Interviewer: A phenylalanine stands out from a helix of cell division protein SepF, from unclassified Candidatus Margulisiibacteriota, at the site our nanobody faces.

The target sequence is: MMENAKAFFGLDLDITGSKQTTRPVAQISIIEPRSFLEAESIASLLLDRTPVLINLAHIDDHEGNRLLEFLAGSLFAIDGEMVRVSKLIYLTSPSSTAINYVEKSQ

The starting nanobody is: QVQLVESGGGLVQAGGSLRLSCVVSGSNAIVFFTGWYRQAPGKQRELVAAINGEDSTYYVDSVKGRFTISKDNAKKTVYLQMNSLKPEDTADYFCNLRILDTRLRQVWGQGTQVTVSS

How do they meet?

Designer: Every structure and binding outcome here is computed, and none is measured. Numbering runs sequentially along each chain, not by an antibody scheme. The binder's CDR3 loop covers that phenylalanine, target F76, and pairs with a neighbouring strand, while CDR1 and CDR2 meet the helix around target E69.

Interviewer: Binder T102, in CDR3, shares a backbone hydrogen bond with target R84 and rests against target Y101. Can I order T102V without worrying about losing binding?

Designer: Yes, predicted binding holds steady. The similarly shaped valine keeps both contacts, so the hydroxyl seems dispensable. Only improvements carry forward, so the starting design remains the current lead.

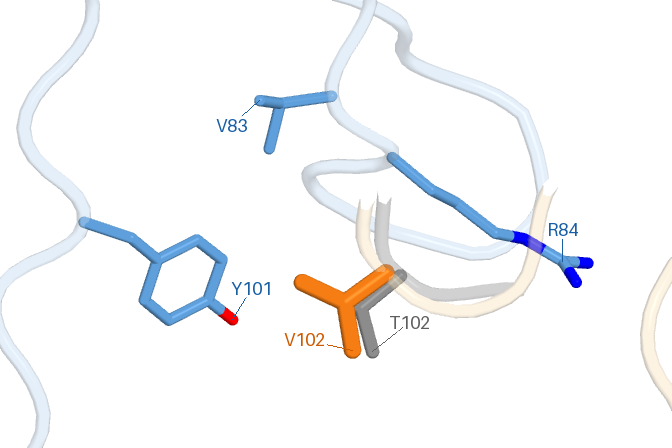
T102V beside target V83, R84 and Y101, with the old side chain gray, the new one orange and target residues blue. Throughout, dashed lines are the polar contacts of just the one model drawn; only those that persist from model to model count as bonds in the text.

Interviewer: Binder R103 forms a salt bridge with target E81, touches V83 and hydrogen-bonds to the I99 backbone. Can R103Y be regarded as beneficial?

Designer: No, it is predicted to be inconsequential. Tyrosine keeps only the target V83 contact, suggesting that arginine's polar links add little overall.

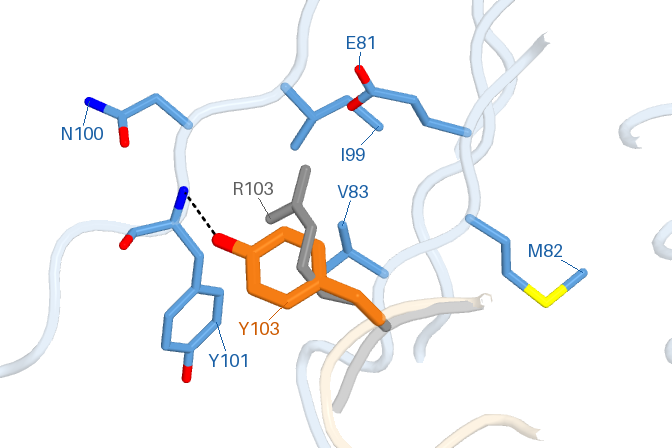
R103Y beside target E81, V83 and I99.

Interviewer: Binder L104 nestles among target A72, L75, F76 and M82, pairing backbones with M82. Does binding get worse or better with L104Y?

Designer: Far worse, by prediction. No reliable bound arrangement emerges. A larger ring with a polar tip probably fits this hydrophobic hollow poorly.

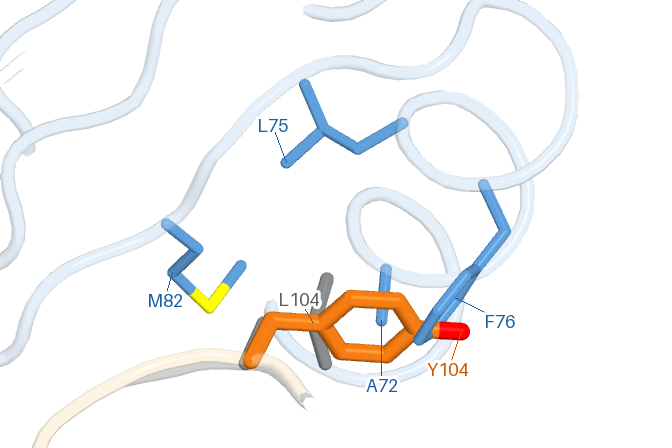
L104Y laid onto the earlier pose, with target A72, L75, F76 and M82.

Interviewer: Binder R98, in CDR3, leans on target F76. Suppose I claim R98Y binds better than the current lead. Agree or disagree?

Designer: Disagree; it is modelled as about equal. Tyrosine contacts target A72 and F76 and hydrogen-bonds to their backbones. The binder shifts: its F33 reaches target F76, but its L104 leaves that ring and its N52 leaves target E69. Gains and losses may cancel.

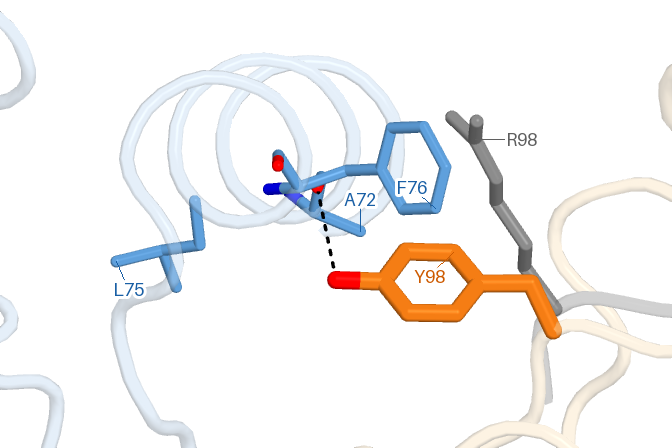
R98Y beside target A72, L75 and F76.

Interviewer: Binder L100, also in CDR3, lies against target M82 and Y90. Would I regret ordering L100Y?

Designer: Probably; predicted binding falls sharply. The binder's placement becomes uncertain, perhaps because a space suited to leucine cannot take a long, rigid ring.

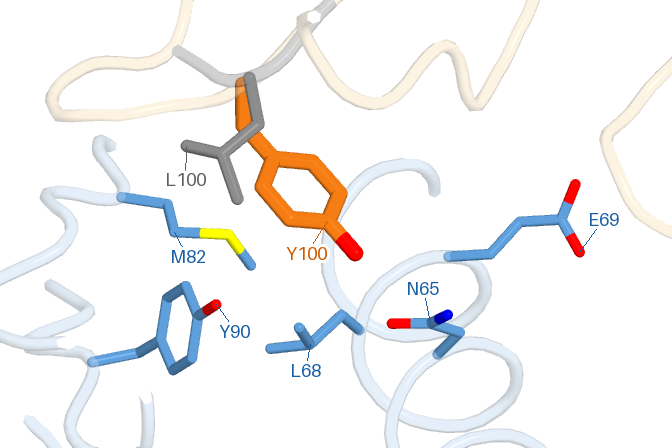
L100Y laid onto the earlier pose, with target L68, M82 and Y90.

Interviewer: Back to binder R98, against target F76. After R98H, does binding go down?

Designer: No, it is expected to stay level. Histidine still meets target F76, so that contact apparently does not require arginine.

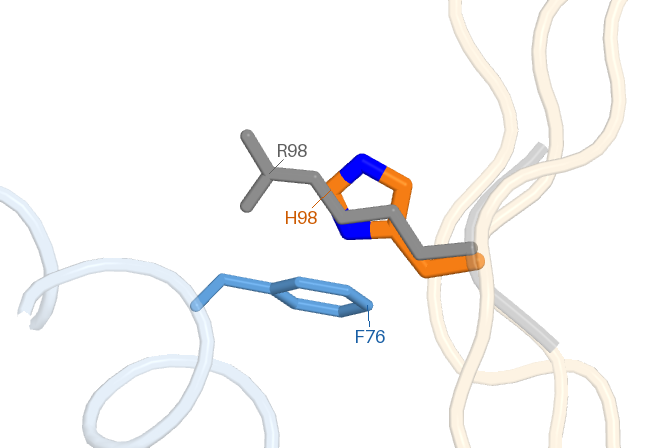
R98H beside target F76.

Interviewer: In CDR2, the binder's G53 backbone hydrogen-bonds to target E69. Its R103 pairs with target E81, and its L104 fills the hollow. Can I safely order G53A+R103Y+L104F?

Designer: No, predicted binding drops steeply, with no dependable pose. Since R103Y alone is neutral and L104Y does badly, I suspect the ring at 104, but this design cannot separate the mutations.

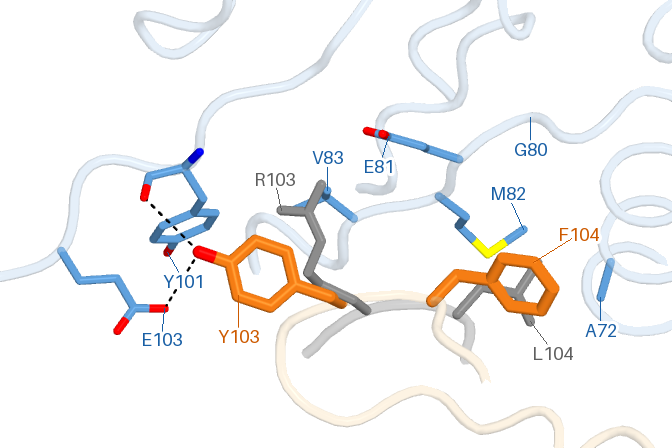
R103Y+L104F beside target A72, E81, M82 and V83.

Interviewer: Take binder G53 alone, with its backbone bond to target E69. Is G53N beneficial?

Designer: No, it makes little computed difference. The bond survives, plausibly because it uses the main chain and asparagine finds enough room.

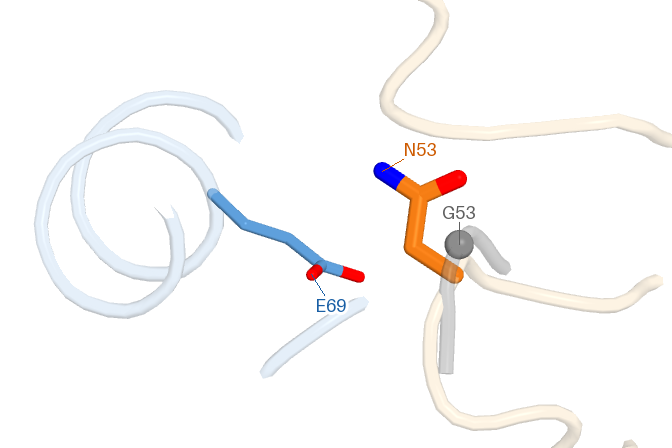
G53N beside target E69, with the old binder laid onto the new pose.

Interviewer: Binder G53 bonds to target E69, while binder R98 and Q106 both touch target F76. Is G53S+R98Y+Q106N worse or better?

Designer: Most likely neither, the predictions say. Serine hydrogen-bonds to target E69, and tyrosine contacts target A72 and F76, bonding to the latter's backbone. The shorter asparagine only grazes F76, and as the pose moves, binder F33 replaces binder L104 against that ring. This looks like another even trade.

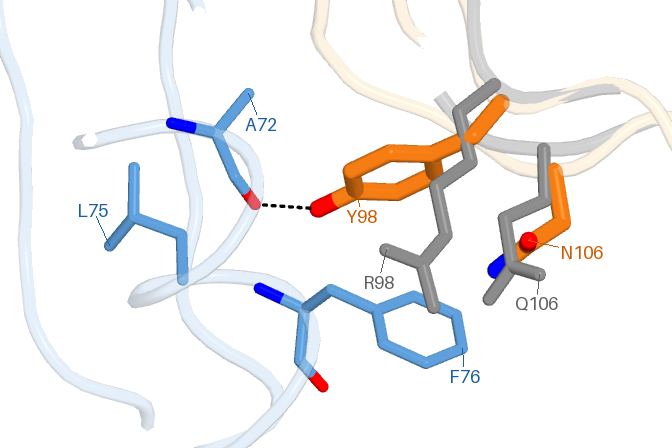
R98Y+Q106N beside target A72, L75 and F76, with the old binder superimposed.

Interviewer: Binder A50, in CDR2, has no consistent target contact. I claim A50I beats the current lead. Agree or disagree?

Designer: Agree, it is predicted to bind better. Isoleucine reaches target F9, near the N-terminus, and binder F33 gains contacts with target E69 and G73. Burying more nonpolar surface probably helps. A50I carries forward into the current lead.

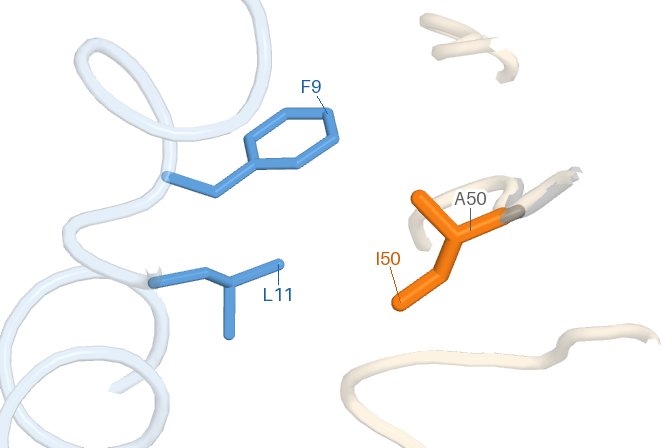
A50I beside target F9 and L11, with the old binder superimposed.

Interviewer: Now binder I50 touches target F9, binder E54 contacts and hydrogen-bonds to target H62, and binder D101 brushes target R84. Would I regret I50V+E54R+D101L?

Designer: Probably; modelled binding gets worse. Valine meets target F8 instead, as do binder F33 and N52, while leucine still only brushes target R84. The new arginine sits near target R66, so positive charges may repel, though the altered packing could also contribute.

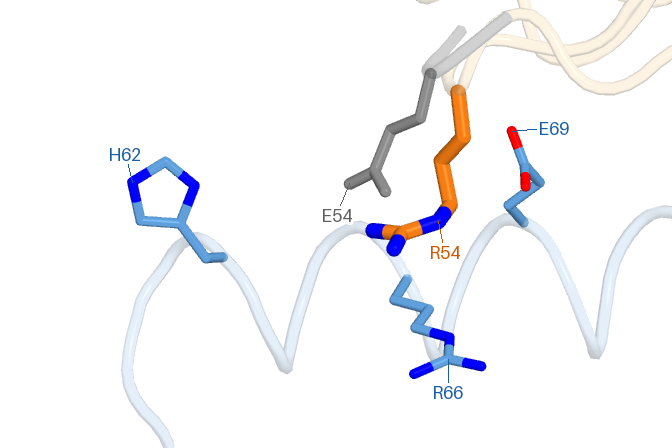
E54R beside target H62, R66 and E69.

Interviewer: In the current lead, binder I30 in CDR1 lacks a steady contact, and G53 only skims target E69. Binder T102 still meets target R84 and Y101. After I30M+G53S+T102G, does binding go down?

Designer: No, predicted binding goes up instead. Serine hydrogen-bonds to target E69 through both backbone and side chain, and methionine grazes target N65. Glycine keeps the target R84 bond but gives up Y101. Binder F33 gains target A72, while binder Y58 loses target A5. Serine's hydroxyl suits a carboxylate, but its contribution is not isolated. All three mutations join the current lead.

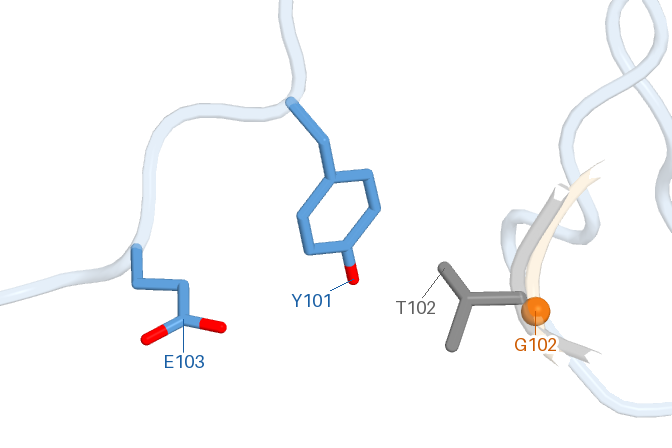
T102G beside target Y101 and E103.

Interviewer: Binder F32, in CDR1, presses against target L68, E69, A72 and M82. Can I order F32R without worry?

Designer: No, expect a large drop in binding. No trustworthy pose is predicted, probably because a charged group is costly to bury in this largely nonpolar patch.

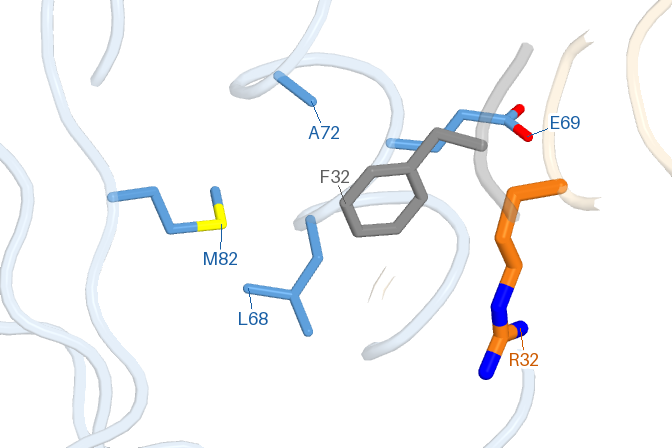
F32R laid onto the earlier pose, with target L68, E69, A72 and M82.

Interviewer: Binder S53 bonds to target E69, binder G102 pairs with target R84, and binder L104 occupies the hollow. Is S53D+G102Q+L104I beneficial?

Designer: No, it is predicted to be highly detrimental, leaving the placement unresolved. Aspartate may repel target E69, and isoleucine, branching nearer the backbone, may fit the hollow badly. No single mutation can be blamed.

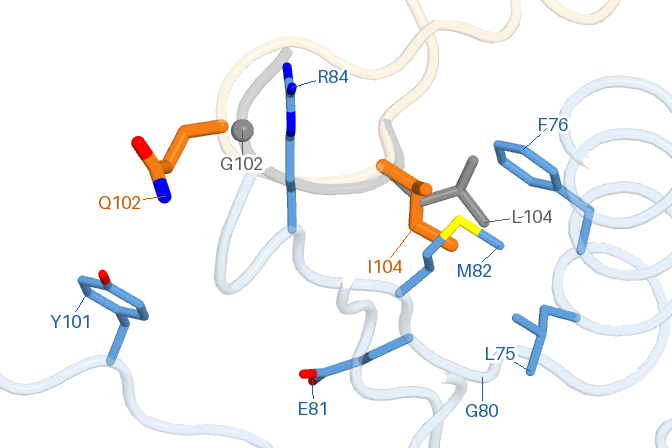
G102Q+L104I laid onto the earlier pose, with target L75, F76, M82 and R84.

Interviewer: Binder F32 spans target L68, E69, A72 and M82. Is binding worse or better with F32M?

Designer: Much worse, as modelled. Methionine keeps the helix contacts but misses target M82. The pose shifts, bringing binder M30 against target N65 and binder I50 and Y58 against target F8. Those gains apparently cannot replace a broad, flat ring.

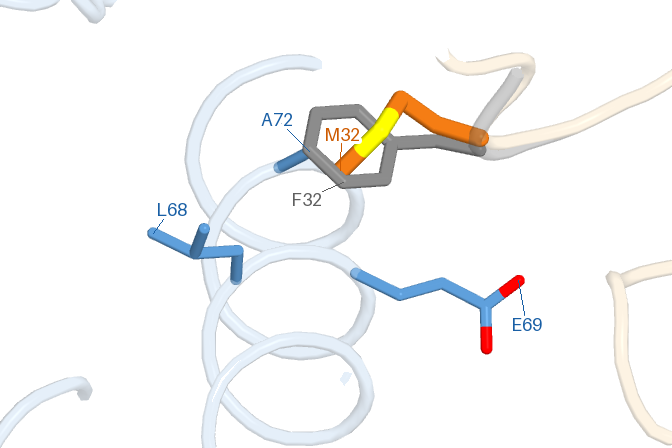
F32M beside target L68, E69 and A72, with the old binder superimposed.

Interviewer: Binder R98 still rests on target F76. I claim R98K outdoes the current lead. Do you agree?

Designer: Agree, computed binding is better, and R98K joins the current lead. Lysine rests on the same ring, so the contacts do not explain the gain.

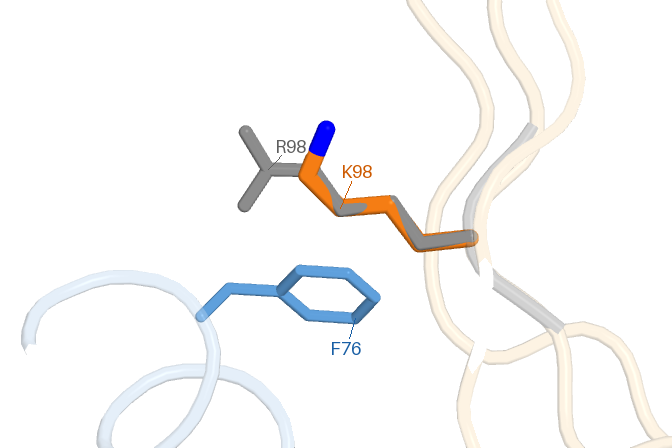
R98K beside target F76.

Interviewer: Binder F32 now covers target L68, E69 and A72. Binder K98 contacts target F76, which binder R105 just grazes. Would I regret F32D+K98D+R105Y?

Designer: Probably; predicted binding is far worse, with no credible pose. Aspartate at 32 would remove the ring and put negative charge near target E69, a plausible cause, though the other mutations may contribute.

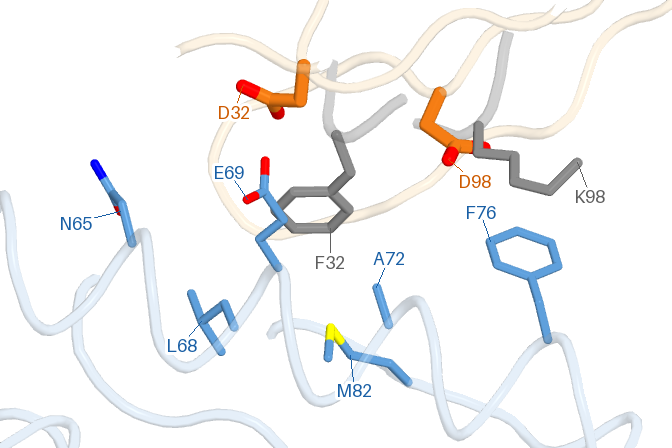
F32D+K98D laid onto the earlier pose, with target L68, E69, A72 and F76.

Interviewer: Binder F32 lies on that same helix patch, while binder S53 and G102 bond to target E69 and R84, respectively. After F32Y+S53K+G102A, does binding go down?

Designer: Yes, it is predicted to fall a long way. Tyrosine keeps the helix contacts and alanine the backbone bond, but lysine merely skims target N65 and E69. Binder E54 loses target H62 and R66 and sits near the like-charged E69. That disrupted polar network may explain the drop, although tyrosine's hydroxyl could also matter.

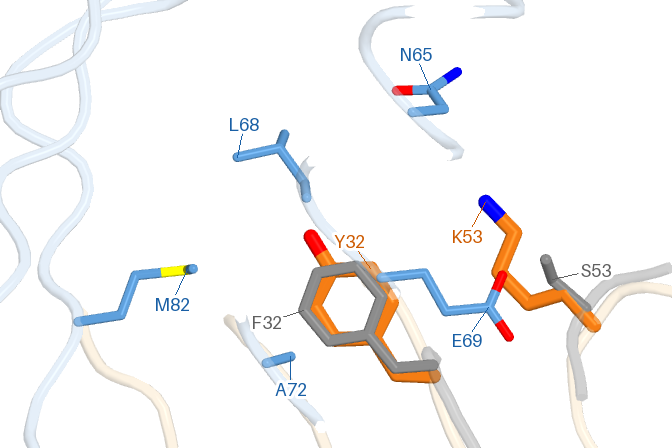
F32Y+S53K beside target N65, L68, E69 and A72.

Interviewer: Which design comes out best overall?

Designer: The one carrying I30M+A50I+G53S+R98K+T102G. It is predicted to bind far better than the start, with a confidently modelled interface.

Its sequence is: QVQLVESGGGLVQAGGSLRLSCVVSGSNAMVFFTGWYRQAPGKQRELVAIINSEDSTYYVDSVKGRFTISKDNAKKTVYLQMNSLKPEDTADYFCNLKILDGRLRQVWGQGTQVTVSS

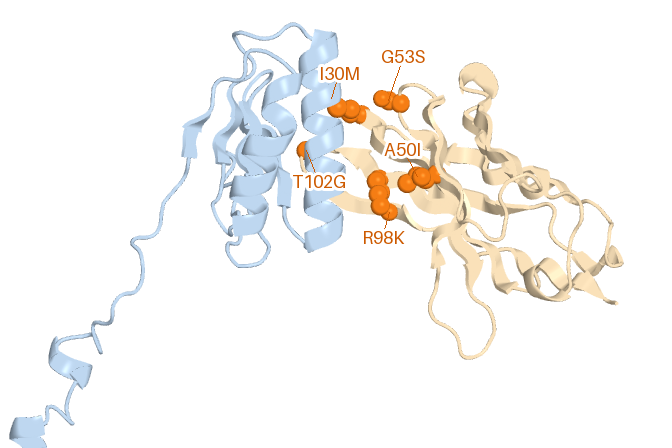
The whole final complex, with the target pale blue, the binder pale orange and side chains that differ from the start as orange spheres.

Interviewer: So what does this target want from a binder?

Designer: The predictions favor a closely fitted hydrophobic core: binder F32 on target L68, E69 and A72, binder L100 on target M82 and Y90, and binder L104 in the hollow beside target F76. They also favor isoleucine over alanine at binder 50, which comes with binder F33 settling against the helix.

Around that core, they favor lysine at binder 98 against target F76. Binder N52 and S53 bonding to target E69, and binder E54 facing target H62 and R66, look useful, though their separate contributions are unproven. Binder 102 pairs through its backbone and tolerates some change, as does position 103.

They argue against replacing binder F32, even with methionine, and against tyrosine at binder 100 or 104. Less certainly, since the evidence comes from combined mutations, avoid other replacements at binder 104, either charge at 53, and positive charge at 54.